Side-chain swaps in a nanobody against a TlpA family reductase

The target was a TlpA family protein disulfide reductase from Bacteroidota.

Target sequence: MKKLFFIALLSTFMGFSFAQQAPVAGPAIGEKAPELAFQNPEGKIIKLSDLKGKVVLIDFWAAWCRPCRMENPNVVKAYNKFHSKGFEVFSVSLDGDKASWINAIQADGLIWPYHVSDLMKWQSKAAAIYGVRSIPHTVLVGKDGRIIAKNLRGPALEQALEQIFK

Starting nanobody, numbered sequentially along its chain: QVQLVESGGGLVQAGGSLRLSCAASGFTFSRANFHWYRQAPGKEREWVAAIFAKGGRTHYADSVKGRFTISRDNAKNTVYLQMNSLKPEDTAVYYCNVHIPRTFDDYDKYWGQGTQVTVSS

Folding the sequences together gives this model.
């Protein structure tokens, strides 16, 4: 009994350490986009599945991420051009401070309603689900809910949307 | 020196109203974004409302929308939180929080000392 308890205690510690060392790969292109359900700035739960039937850009970003902020005008341009054709943006923030997050949404003109965060920075559950280790990171999801592309930025995003919405 | 001084808290019965003030000094008030937060005992600090520089755009947490109004008076360097239809769950210390633009995508952030709001049944 004492030896079994000691072995179980060691296994628990070793198992915990090993689980933290093993990074989780994100979903592959062609796979169904995993569900995301997190609070918007006002505290309402927003679900990725609410956008089924749309072409969705999942955009992992943060107010503190300078490259993300510089890419945001390109995302806004794509939204304005393609929203009426069935394009949506689902923004996932890796901010830890709600005021900073809200300030950046307003400053960058991110006019779409789908903004979520658990306010956990790099401990974000959404980032873990998608295997996100750096931002900006984007995932383009088709109308059937399957991943079409990842990390389309600048002109590549608009070019992909032009092909989709031909 | 940046200072934020909250006032207007107190004891009020459910259904009542209070107006909180945040008097600000030591920076260019008109360029800054302001937020109200609250913290009930034993809970995490909770965002309540925002008011942005220029244009006076506002945002509210769902739990207070329609009951609370944030406003600013640039001439008096003061932000207000009008709280109507108060509920016992609104009981908290209310904090004024300012975000002052420093550089591109960067802000200096300051907190007031807070003002207690207690809503009795």
């Amino acid at each position: 009994m004492k030896k079994l308890f000691f072995i179980a205690l060691l296994s628990t510690f070793m198992g915990f350490s090993f689980a933290q060392q093993a990074p989780v790969a994100g979903p592959a292109i062609g796979e169904k986009a995993p569900e995301l359900a997190f609070q918007n700035p006002e505290g309402k739960i927003i679900k990725l599945s609410d956008l089924k039937g749309k072409v969705v850009l999942i955009d992992f970003w943060a107010a503190w991420c300078r490259p993300c902020r510089m890419e945001n005008p390109n995302v806004v341009k794509a939204y304005n051009k393609f929203h009426s054709k069935g394009f949506e943006v689902f923004s996932v923030s890796l901010d830890g401070d709600k005021a900073s997050w809200i300030n950046a949404i307003q400053a960058d003109g991110l006019i779409w309603p789908y903004h979520v965060s658990d306010l956990m920075k790099w401990q974000s559950k959404a980032a873990a689900i998608y295997g996100v280790r750096s931002i900006p990171h984007t995932v383009l999801v088709g109308k059937d809910g399957r991943i079409i592309a990842k990390n389309l930025r600048g002109p590549a995003l608009e070019q992909a949307l032009e092909q989709i919405f031909k | 020196q940046v200072q934020l001084v909250e006032s207007g808290g107190g004891l009020v019965q459910a259904g009542g109203s209070l107006r909180l003030s945040c008097a600000a000094s030591g920076f260019t008030f008109s360029r800054a974004n302001f937020h109200w937060y609250r913290q009930a005992p034993g809970k995490e600090r909770e965002w309540v409302a925002a008011i942005f520089a220029k244009g006076g755009r506002t945002h509210y947490a769902d739990s207070v929308k329609g009951r609370f109004t944030i406003s600013r008076d640039n001439a008096k360097n003061t932000v207000y939180l009008q709280m109507n239809s108060l509920k016992p769950e609104d009981t908290a210390v209310y904090y004024c929080n300012v975000h002052i633009p420093r550089t591109f995508d960067d802000y200096d952030k300051y907190w007031g000392q807070g003002t207690q709001v207690t809503v009795s049944s």

Every structure here was computed, and every gain or loss in binding was a prediction drawn from a modeled interface, with nothing measured.

The first step, F52L in the binder's CDR2, brought a predicted gain. The phenylalanine had rested against target I102, N103 and Q106, and the leucine kept I102 and Q106. Nearby, binder H35 reached target I102 and binder Y107 reached target N103, although binder H59 lost its hydrogen bond to target E42. A smaller hydrophobic side chain may have let its neighbors settle against this target helix. The variant became the parent, the design on which further swaps were made and judged.

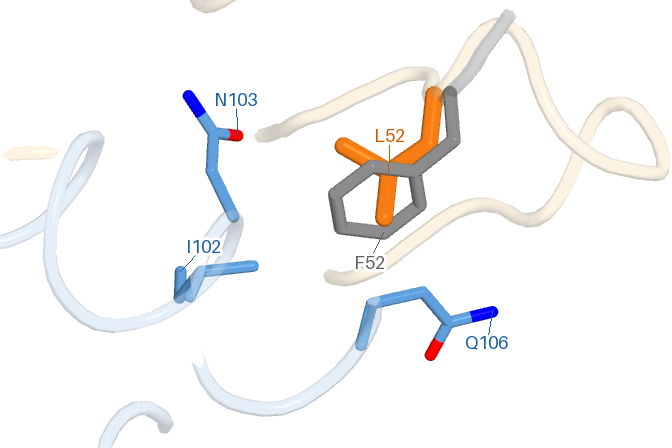
F52L, with the old side chain in gray, the new one in orange, and target I102, N103 and Q106 in blue. These views use one predicted model apiece and draw its polar contacts as dashes; the text follows the consensus of the predictions, so the two can differ.

Next door, A53S left predicted binding about the same, and the parent stayed. Neither alanine nor serine held a lasting contact with the target, so the added hydroxyl apparently had no partner there.

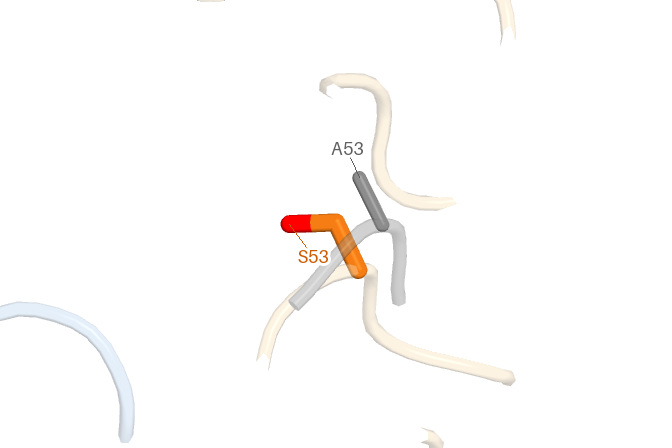
A53S, with no target residue near enough to draw.

In CDR3, F104Y also made no real difference to the prediction and was set aside. The phenylalanine had only grazed target R66, and the tyrosine only grazed target D108. Elsewhere, binder D62 traded its packing against target E42 for a salt bridge to target K44, with no evident net benefit.

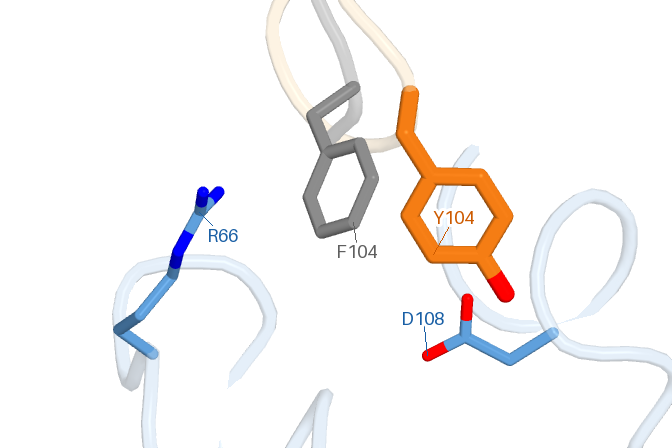
F104Y beside target R66 and D108.

The following step, Y107R, came out level with the parent and was not kept. Arginine gave up the tyrosine's contact with target N103, and binder D62 no longer rested against target E42. Meanwhile binder F104 met target R69, and binder K109 formed a salt bridge with target D97. These changes may have canceled out.

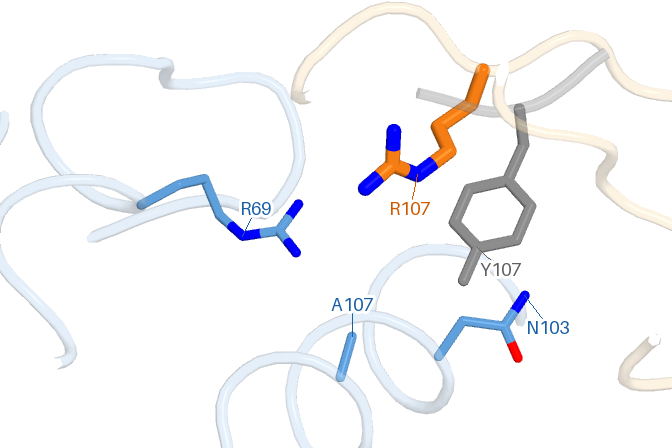
Y107R with target R69, N103 and A107.

With T103S, the prediction again held steady, as did the parent. Neither side chain at this CDR3 position engaged the target consistently, which suggested that threonine's extra methyl group contributed little.

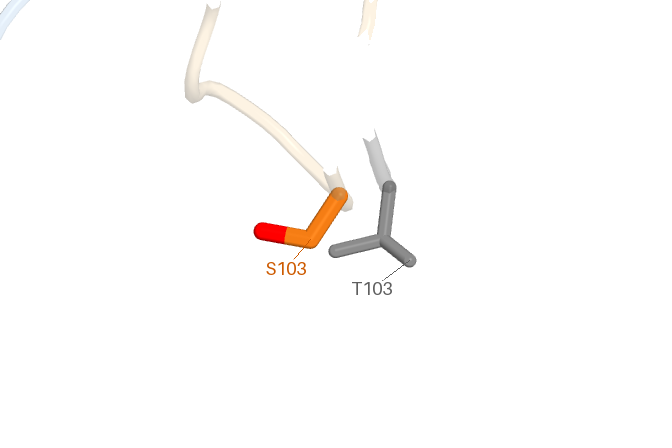
T103S, with no target residue within drawing distance.

Then L52E and D105E were made together, and the result was a large predicted loss. In the parent, binder L52 lay against target I102 and Q106, while binder D105 formed salt bridges with target R66 and R69. The variant could not be placed reliably on the target and was dropped. A charge beside the target's isoleucine could have been costly, or the longer acid could have misaligned the salt bridges, but the step did not separate the two.

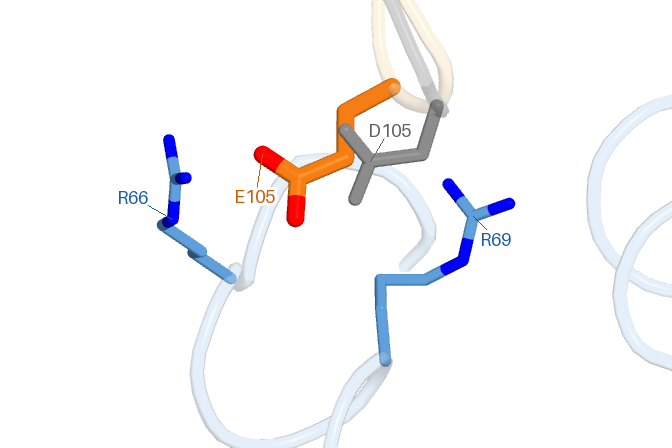
D105E with target R66 and R69.

N97S, at the base of CDR3, produced a large predicted loss as well and was discarded. The binder's asparagine had only brushed target A99, yet the serine variant had no dependable bound arrangement. The contacts did not explain this, though the asparagine may have supported the loop's shape.

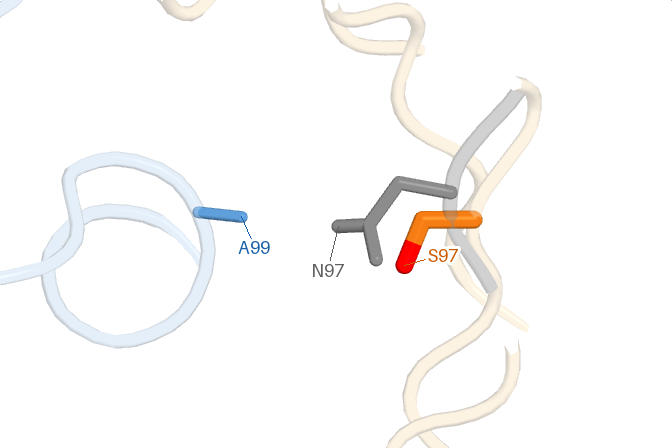
N97S near target A99.

A large predicted loss also followed K109R, so lysine stayed. It had donated a hydrogen bond to target S100, and with arginine the binder's placement became uncertain. The charge was unchanged, so perhaps the broader, flat end of arginine fitted poorly here.

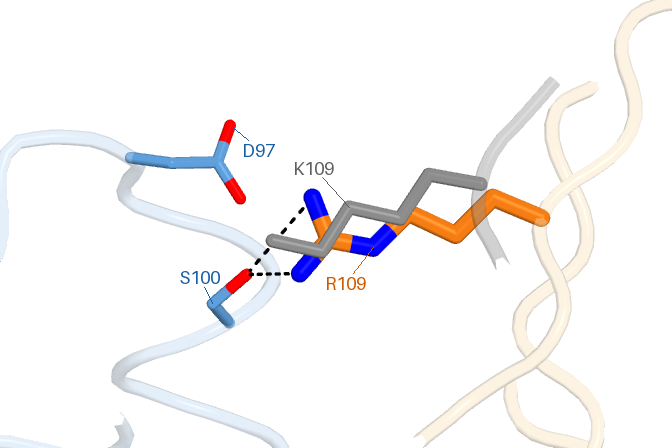
K109R with target D97 and S100.

The next step paired H99L with F104G and gave a predicted gain. Binder H99 had touched target A99 and hydrogen-bonded to target N103. Leucine gave up that bond and nestled against target A99 and S100, while glycine lost the phenylalanine's faint contact with target R66. Binder K109 exchanged its hydrogen bond to target S100 for a salt bridge to target D97, and binder D62 and Y107 lost some packing. Leucine may have suited the small target side chains better, but neither swap could be credited alone. Both went into the new parent.

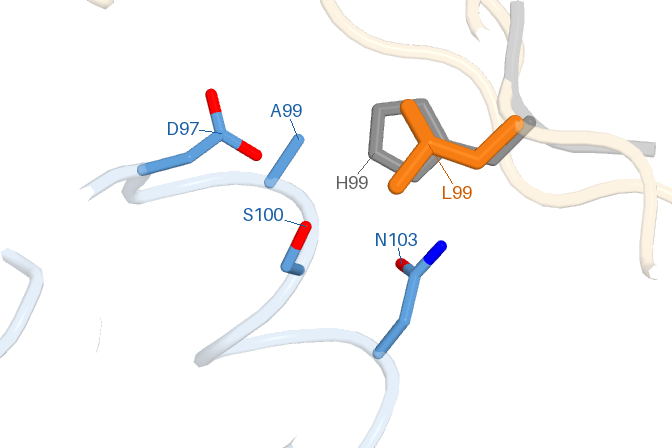
H99L among target D97, A99, S100 and N103.

On that parent, G104P yielded a further predicted gain and was carried forward. Glycine had made no lasting target contact, whereas the proline's backbone accepted a hydrogen bond from target R69. Its neighbor, binder D105, now lay against target W64 and R66 and formed a salt bridge with that arginine, although binder K54 lost a backbone hydrogen bond to target Q106. Proline restricts backbone motion, so it plausibly held the loop in a shape that presented the aspartate well.

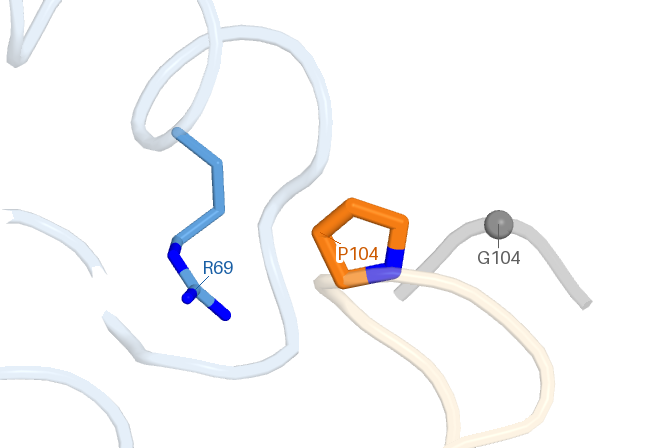
G104P near target R69, with the old binder laid onto the new pose.

Back in CDR2, L52K caused a large predicted loss and was rejected. The parent's leucine leaned on target Q106, and the lysine variant found no trustworthy position on the target. Since phenylalanine and leucine had both been accommodated, the site seemed to prefer a hydrophobic side chain to a charged one.

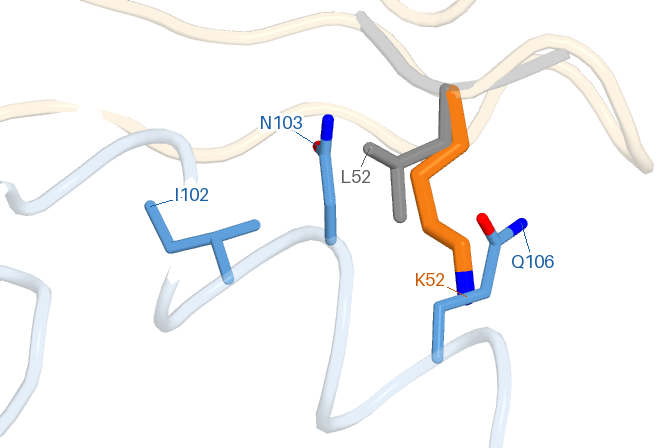
L52K with target I102, N103 and Q106, the variant laid onto the earlier design's pose.

Combining L52R with T103M likewise ended in a large predicted loss, and neither was kept. Binder L52 had contacted target Q106, binder T103 had just skimmed target R66, and the new complex was too uncertain to read. Charge at position 52 was the likelier cause given the lysine result, but the methionine could not be ruled out.

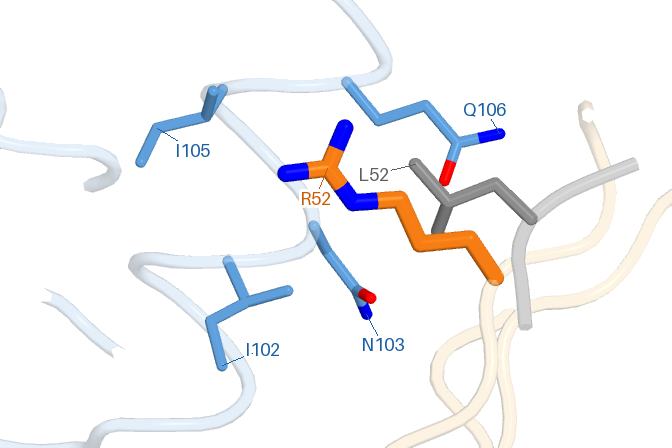
L52R with target I102, N103, I105 and Q106.

For L99Y, the outcome was a large predicted loss, and leucine remained. Tyrosine kept the contacts with target A99 and S100, reached target N103, and added hydrogen bonds to target D97 and S100. Some packing appeared elsewhere too. However, the backbone hydrogen bonds from binder Y60 to target E42 and from binder P104 to target R69 disappeared, as did the contact of binder D105 with target W64. The bulky ring may have shifted the whole binder, enriching one spot at the expense of distant ones.

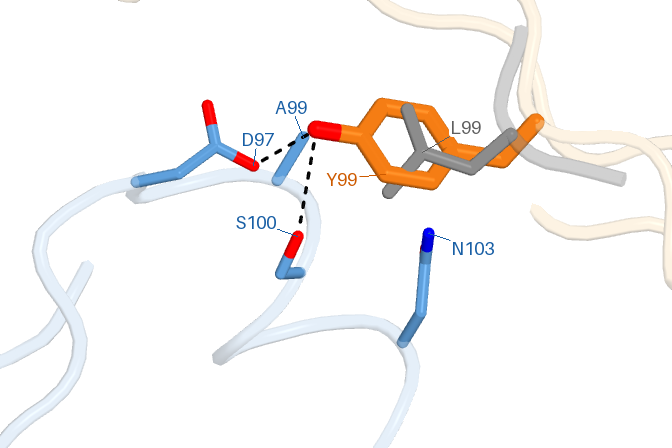
L99Y among target D97, A99, S100 and N103.

In CDR1, N33Q led to a large predicted loss and went no further. Binder N33 had sat against target N103 and hydrogen-bonded to both N103 and Q106. Glutamine offered the same amide one carbon farther out, yet no reliable complex emerged, suggesting that reach mattered.

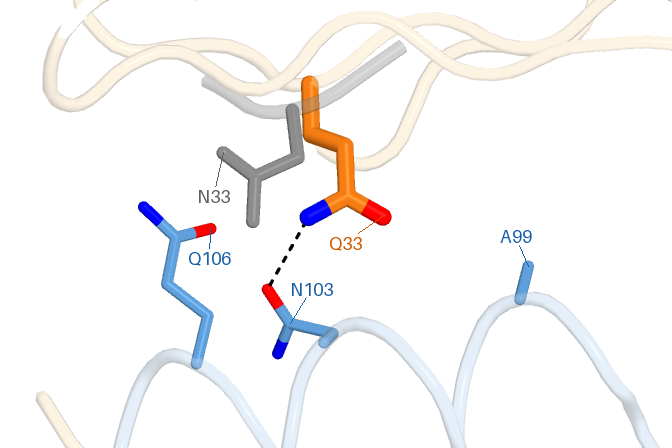
N33Q with target A99, N103 and Q106.

At the same position, N33D was also dropped after a large predicted loss, again with the binder's placement unresolved. Aspartate matched asparagine in size, but it added a charge and lacked the side-chain hydrogen bond donor. Together, these swaps implied that the target's N103 and Q106 called for a short, neutral amide.

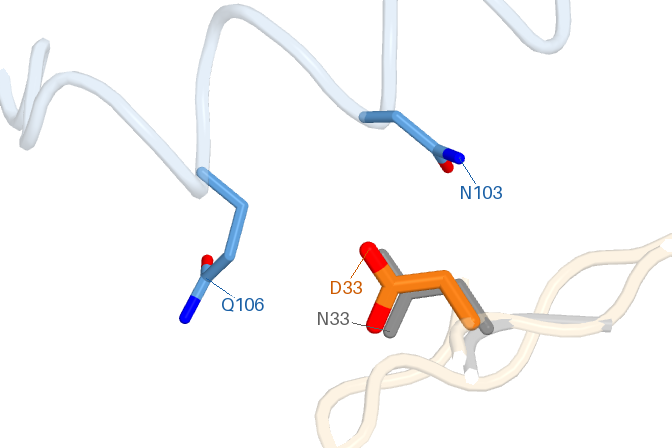
N33D with target N103 and Q106.

K54H made no appreciable change in predicted binding and was not adopted. Lysine and histidine each made only glancing contact with target Q106. Binder H59 regained a hydrogen bond to target E42, to no clear advantage.

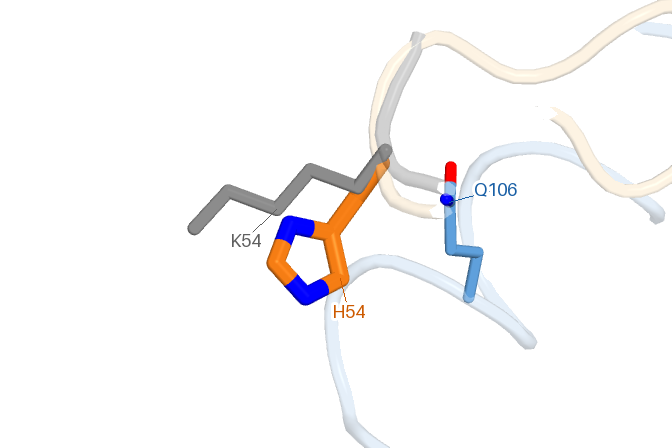
K54H beside target Q106.

T103S, now tried on the parent carrying proline, was predicted to be neutral, and threonine stayed. Either side chain only brushed target R66. Binder K54 recovered its backbone hydrogen bond to target Q106 without moving the outcome.

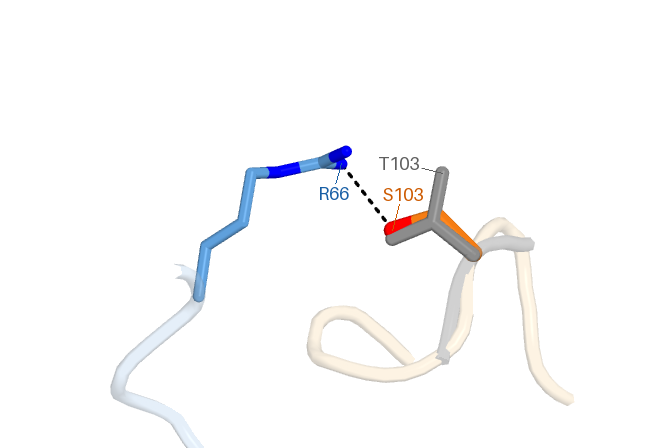
T103S beside target R66.

The best design overall thus carried F52L, H99L and F104P, the last reached by way of glycine. It showed a large predicted gain over the start, with a confidently modeled interface.

Final nanobody: QVQLVESGGGLVQAGGSLRLSCAASGFTFSRANFHWYRQAPGKEREWVAAILAKGGRTHYADSVKGRFTISRDNAKNTVYLQMNSLKPEDTAVYYCNVLIPRTPDDYDKYWGQGTQVTVSS

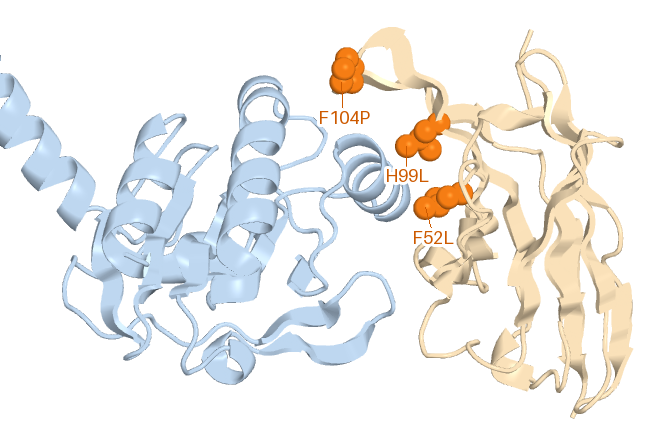
The whole final complex, with the target in pale blue, the binder in pale orange, and the side chains that differ from the start as orange spheres.

Taken together, the predictions favored a close fit along the target helix from K98 to Q106. On the binder, that meant leucines at 52 and 99 and an asparagine at 33. Binder H35, Y37 and W47 also lined this helix, while binder H59, Y60, D62 and K65 held target E42, though none of these was swapped. In CDR3, the predictions favored proline at 104, with its backbone bonded to target R69, beside an aspartate at 105 facing target W64 and R66.

They disfavored charge at binder position 52, tyrosine at 99, and a longer or acidic side chain at 33, along with the mild-looking N97S and K109R. The single swaps tried at binder positions 53, 54, 103 and 107 mattered little. Added contacts alone did not ensure a predicted gain, and this target seemed to reward side chains that fitted while leaving the rest of the interface well seated.